Q: The target is ribosome maturation factor RimP: MNPKEQELLEELSPIVEGLGITIVDLSFAIAKGRRHLVLILYRSEGLGHKDLEQVHRTVQARMEMLDPHGHELSLEISTPGIDRNLKNDREYAIFIGKGIRILPVDDSEWIRGVLVAADEETITIEQESDTHRISRAMIRKAKLDSQQDRR

The starting minibinder is: MEKEVEVRQVGDVLIIQVTIRTPEPEEIYIVEIPLNDPRGKSEYYHMKQEGDNYYLRVESSRNPLRNLLRLLRRVLR

This is the structural model for those sequences.
């Protein structure tokens, strides 16, 4: 994430969080005289059509205030894909409570379960009575896995 | 593939809606054009849902032809 995108994330997160919604990822570019903003949104209880419309109106208003003479805004809003790769520490924190799967660096077998804890050094995955504590350095791939979601 | 086109006017806003019903996902395209506001912007919406996954794209333009062309390119594919 470049510095401009980080600045926008810090500017927009409070107002989107005021709606009970978390920005998972943000990208921003200026091309052909238009501002292109892409948001990926998450809420553990779920999101609906009206939630995305509300975020659109709120974000558009703030973007106009930030650059009232700027170019027109192209806004894309989506929820995370069912198979999203977890990219960074922030995303592990966001998705505590979700089903995930992990491929260790020296293994061909996936570890599957519910993400129950994460910090800078480790994550903890729980499947029924089993608990796996995995070093972040030993993770080659981490993905959301809806089949592992709690019931 | 089913396509349903609805054209309506709500106040001074012309609304063109196209619903494309495939086995999945249903996609909805809307263009809203303000008719009596020279500062008004047209809005183009593309919405779809796959299970619990939602998508919304919005394009605002002072030139309603740009948004009508966006709609047309999606409908005529």
């Amino acid at each position: 994430m470049n510095p401009k995108e980080q600045e926008l994330l810090e500017e927009l997160s409070p107002i989107v969080e005021g709606l009970g919604i978390t920005i998972v990822d943000l990208s921003f570019a200026i091309a052909k005289g238009r501002r292109h903003l892409v948001l990926i949104l998450y809420r553990s209880e779920g999101l609906g059509h009206k939630d995305l419309e509300q975020v659109h109106r709120t974000v558009q208003a703030r973007m106009e205030m930030l650059d009232p003479h700027g170019h027109e805004l192209s806004l894309e809003i989506s929820t995370p894909g069912i198979d999203r790769n977890l990219k960074n520490d922030r995303e592990y924190a966001i998705f505590i409570g979700k089903g995930i799967r992990i491929l260790p660096v020296d293994d061909s077998e996936w570890i599957r379960g519910v993400l129950v804890a994460a910090d800078e050094e480790t994550i903890t995955i729980e499947q029924e009575s089993d608990t796996h504590r995995i070093s972040r350095a030993m993770i080659r791939k981490a993905k959301l896995d809806s089949q592992q979601d709690r019931r | 593939m089913e396509k349903e086109v609805e054209v309506r006017q709500v106040g001074d806003v012309l609304i063109i809606q196209v619903t494309i019903r495939t086995p999945e996902p249903e996609e909805i395209y809307i263009v809203e054009i303000p008719l009596n506001d020279p500062r008004g912007k047209s809005e183009y919406y593309h919405m779809k849902q796959e299970g619990d996954n939602y998508y919304l794209r919005v394009e605002s333009s002072r030139n309603p032809l740009r948004n009508l062309l966006r709609l047309l390119r999606r409908v005529l594919r």

A: Every structure and binding effect here is a computed estimate, presumably reasonable but never measured.

Q: What happens with leucine in place of Met47, on the binder's fourth strand?

A: The mutant ranks about the same, so the starting sequence remains the working design. Methionine only grazes the target's His49 and Glu53. Leucine settles against His49, but that closer fit brings no predicted gain.

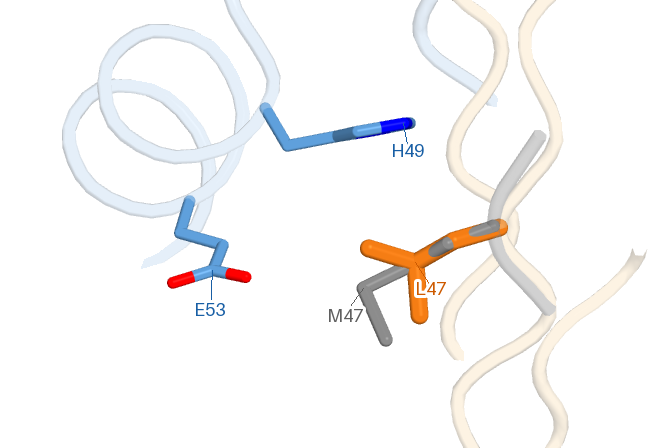
Leucine in place of Met47, with the old side chain gray, the new one orange and the target's His49 and Glu53 blue. Each close-up shows one of several predicted models, with close polar atoms joined by dashes; the description keeps to bonds found in a majority of the models.

Q: And tryptophan in place of Tyr55, on the fifth strand?

A: That swap is expected to hurt, and tyrosine stays. Both rings lie against the target's Glu76 and hydrogen-bond to it. Tryptophan also reaches target Ser78, but the binder's Arg57 loses its contact with Glu76, so the new ring may fit less well among its neighbors.

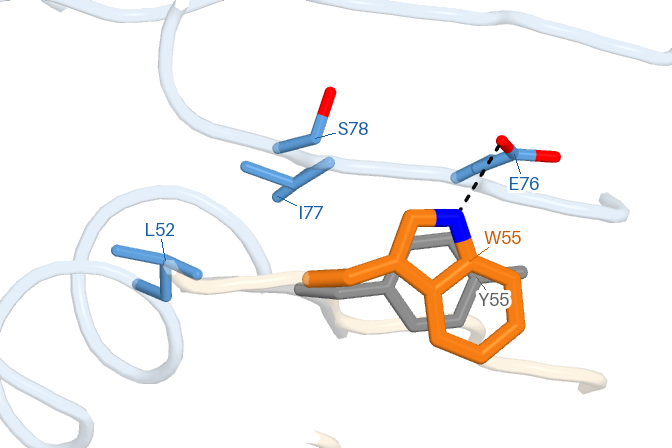
Tryptophan in place of Tyr55, with the target's Leu52, Glu76, Ile77 and Ser78.

Q: What about glutamate in place of Tyr54, next door?

A: The predicted effect is neutral, and the swap is not kept. Tyrosine rests on the target's Leu47, Gly48, His49, Leu52 and Thr79. Glutamate gives up Leu47 and His49 but keeps the others, along with the backbone hydrogen bonds to Thr79. The aromatic ring itself appears dispensable.

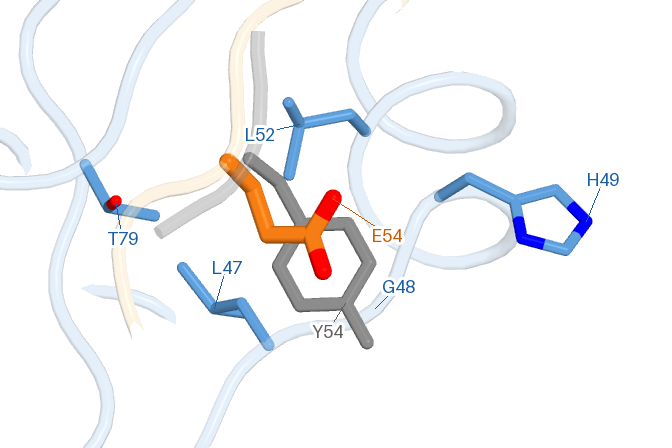
Glutamate in place of Tyr54, with the target's Leu47, Gly48, His49, Leu52 and Thr79.

Q: How does glutamate in place of Lys41, in a binder loop, fare?

A: It is favored by the calculation and enters the working design. Lysine has no lasting contact with the target, and glutamate only brushes its Gln60. Elsewhere, binder Glu43 gains a hydrogen bond to Gln60, while binder Arg62 gains a salt bridge to target Glu72 and a hydrogen bond to the backbone of target Gly70. The benefit may be indirect, with nearby residues settling better once the positive charge is gone.

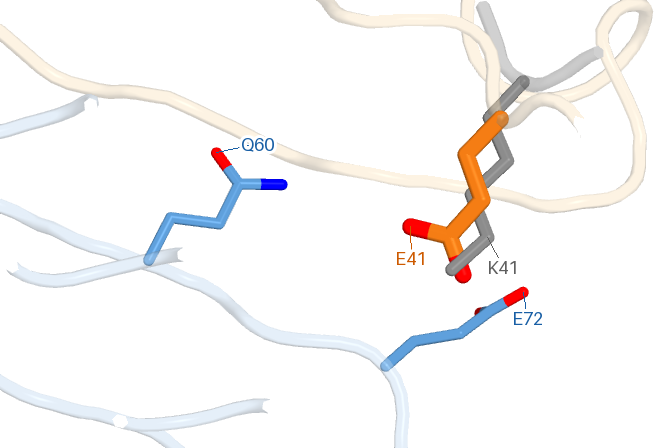
Glutamate in place of Lys41, with the target's Gln60 and Glu72.

Q: What does glutamate in place of Asp52, in another loop, do?

A: The ranking hardly moves, so aspartate stays. Either acid just skims the target's Thr79, and the extra length finds no new partner.

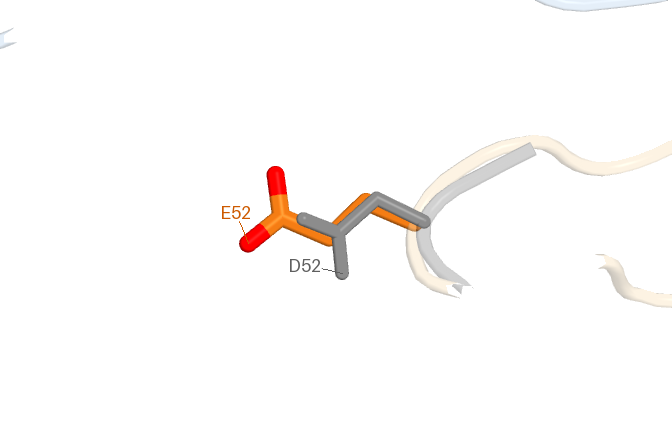
Glutamate in place of Asp52, with no target residue near enough to be drawn.

Q: And arginine in place of the new Glu41?

A: This mutant ranks worse and is set aside. Where glutamate merely approaches the target's Gln60, arginine lies against target Glu64 and forms a salt bridge. However, the binder's Glu43 and Ser60 lose their hydrogen bonds to Gln60, and Ser60 loses its backbone bond to target Arg34. Those losses seem to outweigh both the bridge and a new backbone bond from binder Tyr55 to target His49.

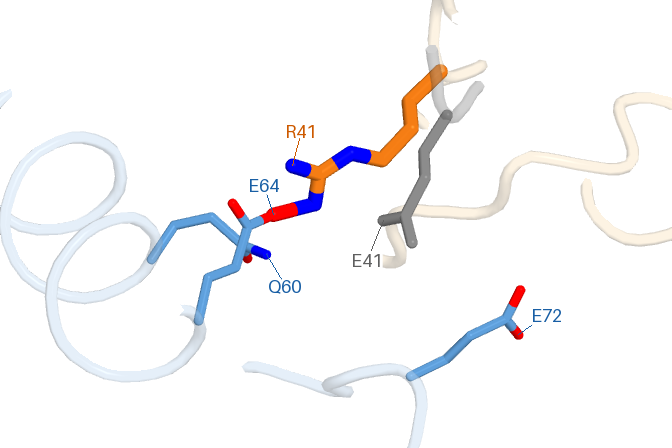
Arginine in place of Glu41, with the target's Gln60, Glu64 and Glu72.

Q: What about arginine in place of Glu59, on the fifth strand?

A: The predicted effect is strongly negative, so glutamate stays. It forms a salt bridge with the target's Arg34 and both touches and hydrogen-bonds to target Ser74. The mutant cannot be placed reliably, leaving its contacts unknown. Losing the bridge is a plausible cause, perhaps compounded by repulsion between the two arginines.

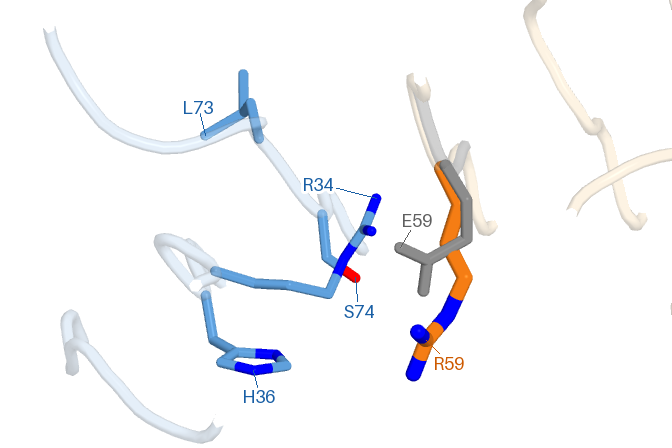
Arginine in place of Glu59, with the target's Arg34, His36, Leu73 and Ser74.

Q: What comes of glycine in place of Arg62, in the loop after that strand?

A: It is computed to be unfavorable, and arginine is retained. Glycine keeps the backbone hydrogen bond to the target's Glu72, but has no side chain to make the salt bridge with it or the bond to target Gly70. Binder Tyr45 also comes away from target His56. Arginine's reach and charge probably help secure this end of the interface.

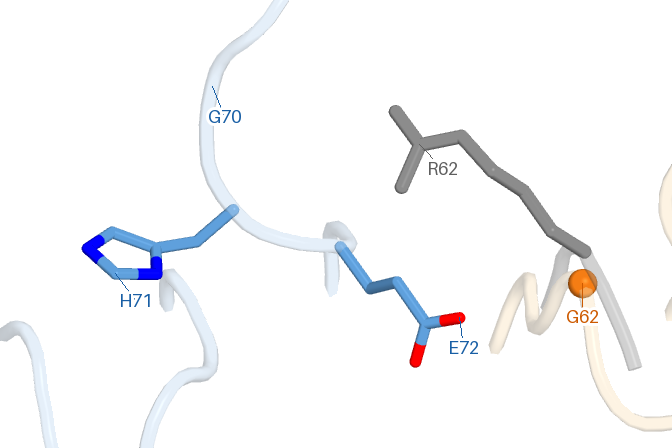
Glycine in place of Arg62, with the target's Gly70, His71 and Glu72.

Q: How about glutamine in place of Glu41?

A: It ranks level with the working design, which keeps glutamate. Glutamine lightly touches the target's Glu64 and Glu72 instead of Gln60. Binder Glu43 loses its hydrogen bond to Gln60, while binder Asn53 gains one to target Thr79. Since a neutral amide does as well, avoiding a positive charge here seems to matter more than supplying a negative one.

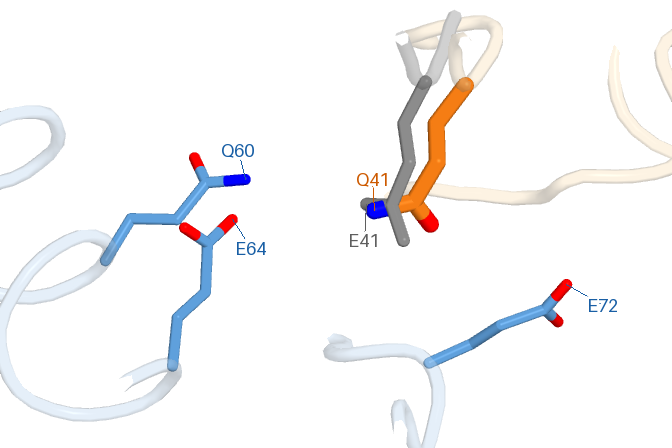
Glutamine in place of Glu41, with the target's Gln60, Glu64 and Glu72.

Q: And histidine in place of Tyr55?

A: The calculation strongly disfavors it, so tyrosine remains. Like tryptophan, histidine preserves the packing and hydrogen bond with the target's Glu76 and adds contact with its Ser78. The contacts do not explain so large a drop.

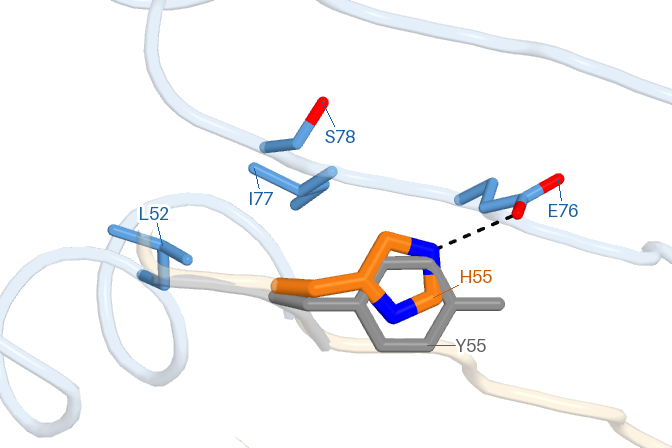
Histidine in place of Tyr55, with the target's Leu52, Glu76, Ile77 and Ser78.

Q: What does glycine in place of Val58, on the same strand, do?

A: It is expected to hurt and is not kept. Backbone pairing with the target's Leu75 survives, but valine's packing against target His56 disappears. Binder Tyr55 also lets go of target Glu76, and binder Tyr54 no longer rests on target Thr79. New contacts, including a salt bridge from binder Glu32 to target Arg57, do not compensate. Branched valine suits a strand, and flexible glycine may loosen it.

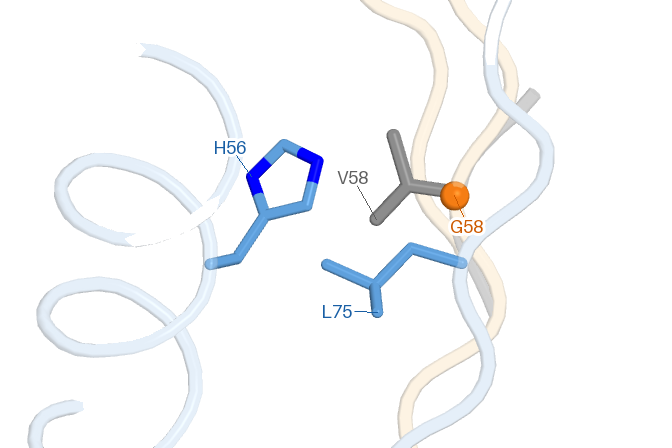
Glycine in place of Val58, with the target's His56 and Leu75.

Q: What about threonine in place of Glu41, serine in place of Asn53 and asparagine in place of Ser61, together?

A: This mutant ranks far worse, and none of its swaps is kept. Thr41 has no stable target partner. On the fifth strand, Ser53 grazes the target's Thr79, Pro80 and Gly81 as asparagine does, but misses Ile82. In the following loop, Asn61 adds a faint touch of target Arg34 to that of Glu72. The binder's Glu43 and Tyr55 lose hydrogen bonds, and its Tyr54 leaves target Leu52. No single swap can be blamed.

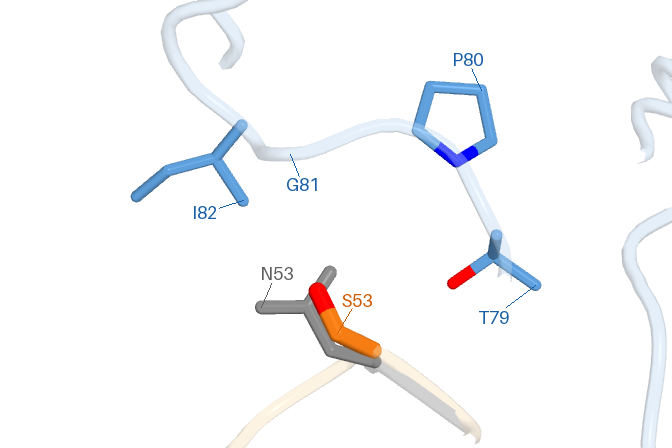
Serine in place of Asn53, with the target's Thr79, Pro80, Gly81 and Ile82.

Q: And glutamine in place of Asn53, alone?

A: The predicted effect is positive, and this becomes the working design. Asparagine only skims the target's loop, whereas glutamine hydrogen-bonds to its Thr79 and the backbone of Pro80, and rests against Ile82. One extra methylene apparently brings the same amide within reach.

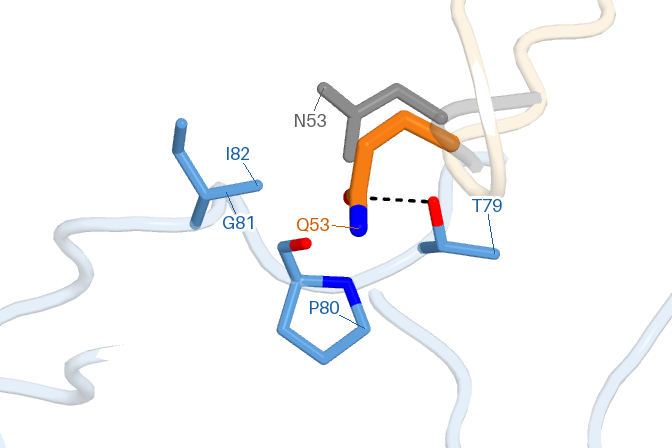
Glutamine in place of Asn53, with the target's Thr79, Pro80, Gly81 and Ile82.

Q: How does isoleucine in place of Glu59 fare?

A: It is computed to be highly unfavorable and is dropped. No trustworthy pose emerges, but a hydrocarbon side chain cannot reproduce glutamate's salt bridge to target Arg34 or hydrogen bond to target Ser74. Because isoleucine is uncharged, repulsion alone cannot explain this position's sensitivity.

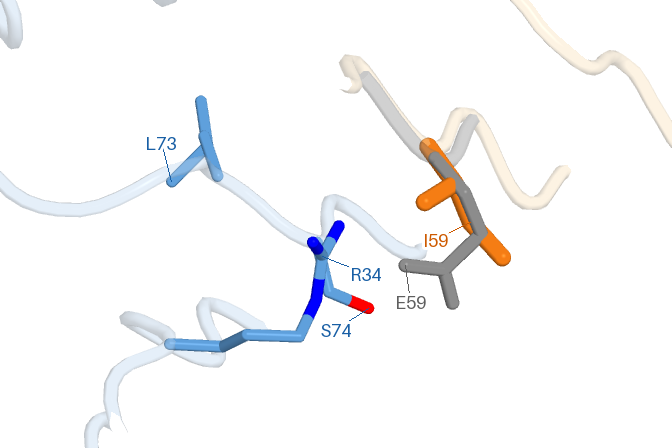
Isoleucine in place of Glu59, laid onto the earlier design's pose, with the target's Arg34, Leu73 and Ser74.

Q: What about arginine in place of Tyr54?

A: The calculation disfavors it, and tyrosine stays. Arginine keeps the backbone bonds to the target's Thr79, still meets Gly48 and His49, and hydrogen-bonds to the backbone of Leu47. It loses the packing against target Leu52 and Thr79 that tyrosine and glutamate both provide, which may be the difference. Binder Gln53 also rearranges its bonds and leaves target Ile82.

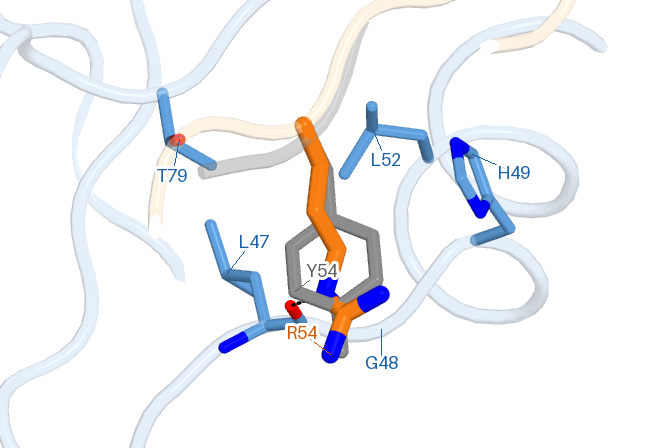
Arginine in place of Tyr54, with the target's Leu47, Gly48, His49, Leu52 and Thr79.

Q: What happens with aspartate in place of Glu41, tyrosine in place of Leu56 and glutamine in place of Glu59?

A: Together they are expected to hurt badly, so the working design stands. Asp41 makes no consistent contact, whereas Glu41 sits near the like charge of target Glu72. On the fifth strand, Tyr56 retains leucine's contacts with the target's Leu52, Glu53 and Ile77, and adds packing and a hydrogen bond with His56. Gln59 loses the bridge to target Arg34 and the bond to Ser74. That loss fits the other results at position 59, though this mutant does not isolate it.

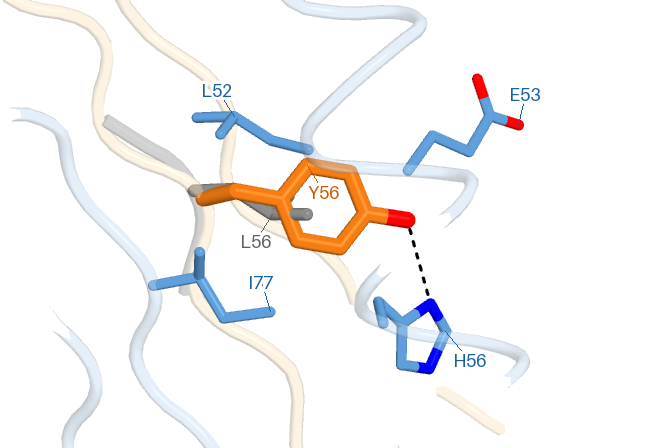
Tyrosine in place of Leu56, with the target's Leu52, Glu53, His56 and Ile77.

Q: And glutamine in place of Glu41, now that the binder has Gln53?

A: Again the calculation is indifferent, and glutamate stays. Glutamine brushes the target's Glu64 and Glu72 and removes the like-charge pairing with Glu72, which suggests that this repulsion costs little.

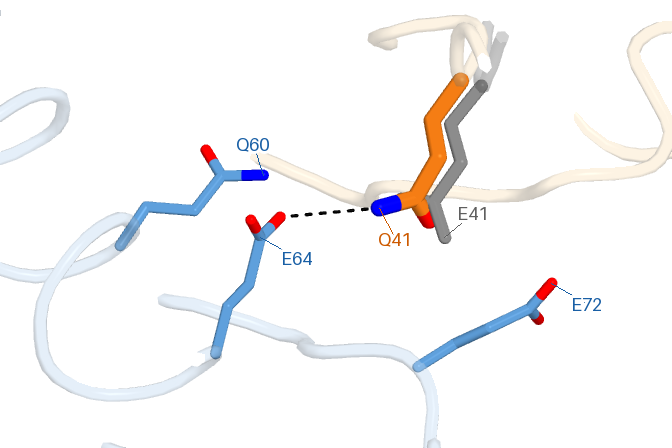
Glutamine in place of Glu41, with the target's Gln60, Glu64 and Glu72.

Q: What about arginine in place of both Glu43 and Tyr45, on the fourth strand, with methionine in place of Arg70, in the helix?

A: The combination ranks better, and all three swaps join the working design. Arg43 lies against the target's Gln60 instead of hydrogen-bonding to it. Arg45 trades tyrosine's packing against target His56 for a salt bridge with target Glu53. Position 70 has no regular target contact before or after, while binder Arg66 gives up a bridge to target Glu72 and leans on target Arg34. The new charge pairing is a plausible contributor, but the credit cannot be divided.

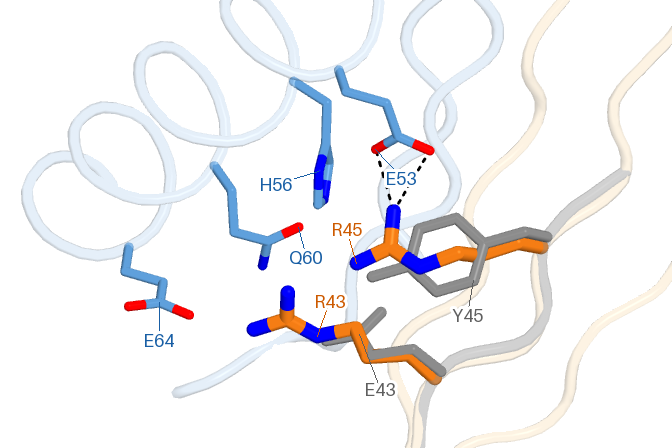
Arginine in place of both Glu43 and Tyr45, with the target's Glu53, His56, Gln60 and Glu64.

Q: And histidine in place of Asp52, phenylalanine in place of Tyr54 and tryptophan in place of Glu59?

A: This mutant is heavily disfavored and is not adopted. His52 grazes the target's Thr79 as aspartate does, and Phe54 preserves tyrosine's contacts. Trp59 spreads over the target's Arg34, His36 and Ser74 without the salt bridge or hydrogen bond, and binder Ser60 loses its backbone bond to Arg34. Losing Glu59 is the likeliest cause, although the other swaps may contribute.

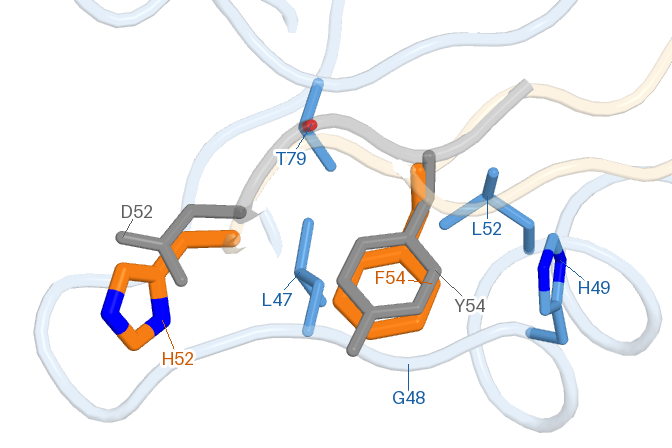
Phenylalanine in place of Tyr54 and histidine in place of Asp52, with the target's Leu47, Gly48, His49, Leu52 and Thr79.

Q: Which design ranks best overall?

A: It has glutamate in place of Lys41, arginine in place of both Glu43 and Tyr45, glutamine in place of Asn53 and methionine in place of Arg70. It ranks far better than the start, and its interface is predicted with confidence.

Its sequence is: MEKEVEVRQVGDVLIIQVTIRTPEPEEIYIVEIPLNDPRGESRYRHMKQEGDQYYLRVESSRNPLRNLLMLLRRVLR

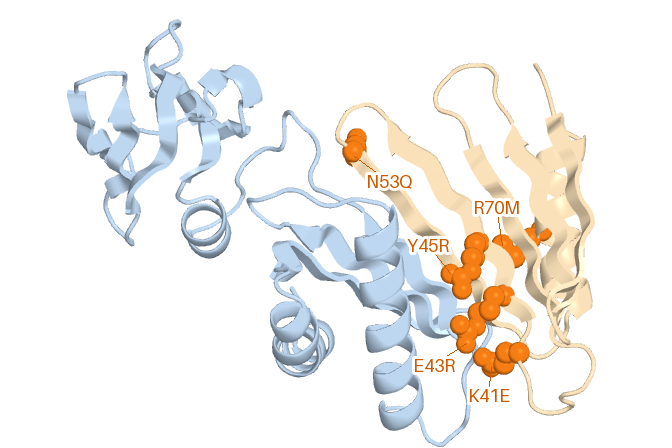
The whole final complex, with the target pale blue, the binder pale orange and the side chains that differ from the start as orange spheres.

Q: What does this target want from a binder?

A: The predictions favor a strand whose backbone pairs with the target's Thr79, Ile77, Leu75 and Leu73, here through binder positions 54, 56, 58 and 60. Along it, they favor glutamate at 59 facing target Arg34 and Ser74, tyrosine at 55 against target Glu76, and valine at 58 against target His56. Binder Leu56 supplies packing against target Leu52 and Glu53. Position 54 accepts tyrosine or glutamate, both of which reach target Leu52 and Thr79.

Around the strand, they favor arginine at 62 for target Glu72, and glutamate or glutamine at 41. Glutamine at 53 is preferred to asparagine, although its added contacts are not evident in the final complex. Arginines at 43 and 45 with methionine at 70 are supported only as a set.

The predictions argue against a positive charge at 41, arginine at 54, tryptophan or histidine at 55, and glycine at 58 or 62. Above all, they favor keeping the binder's Glu59, since every mutant lacking it ranks far worse.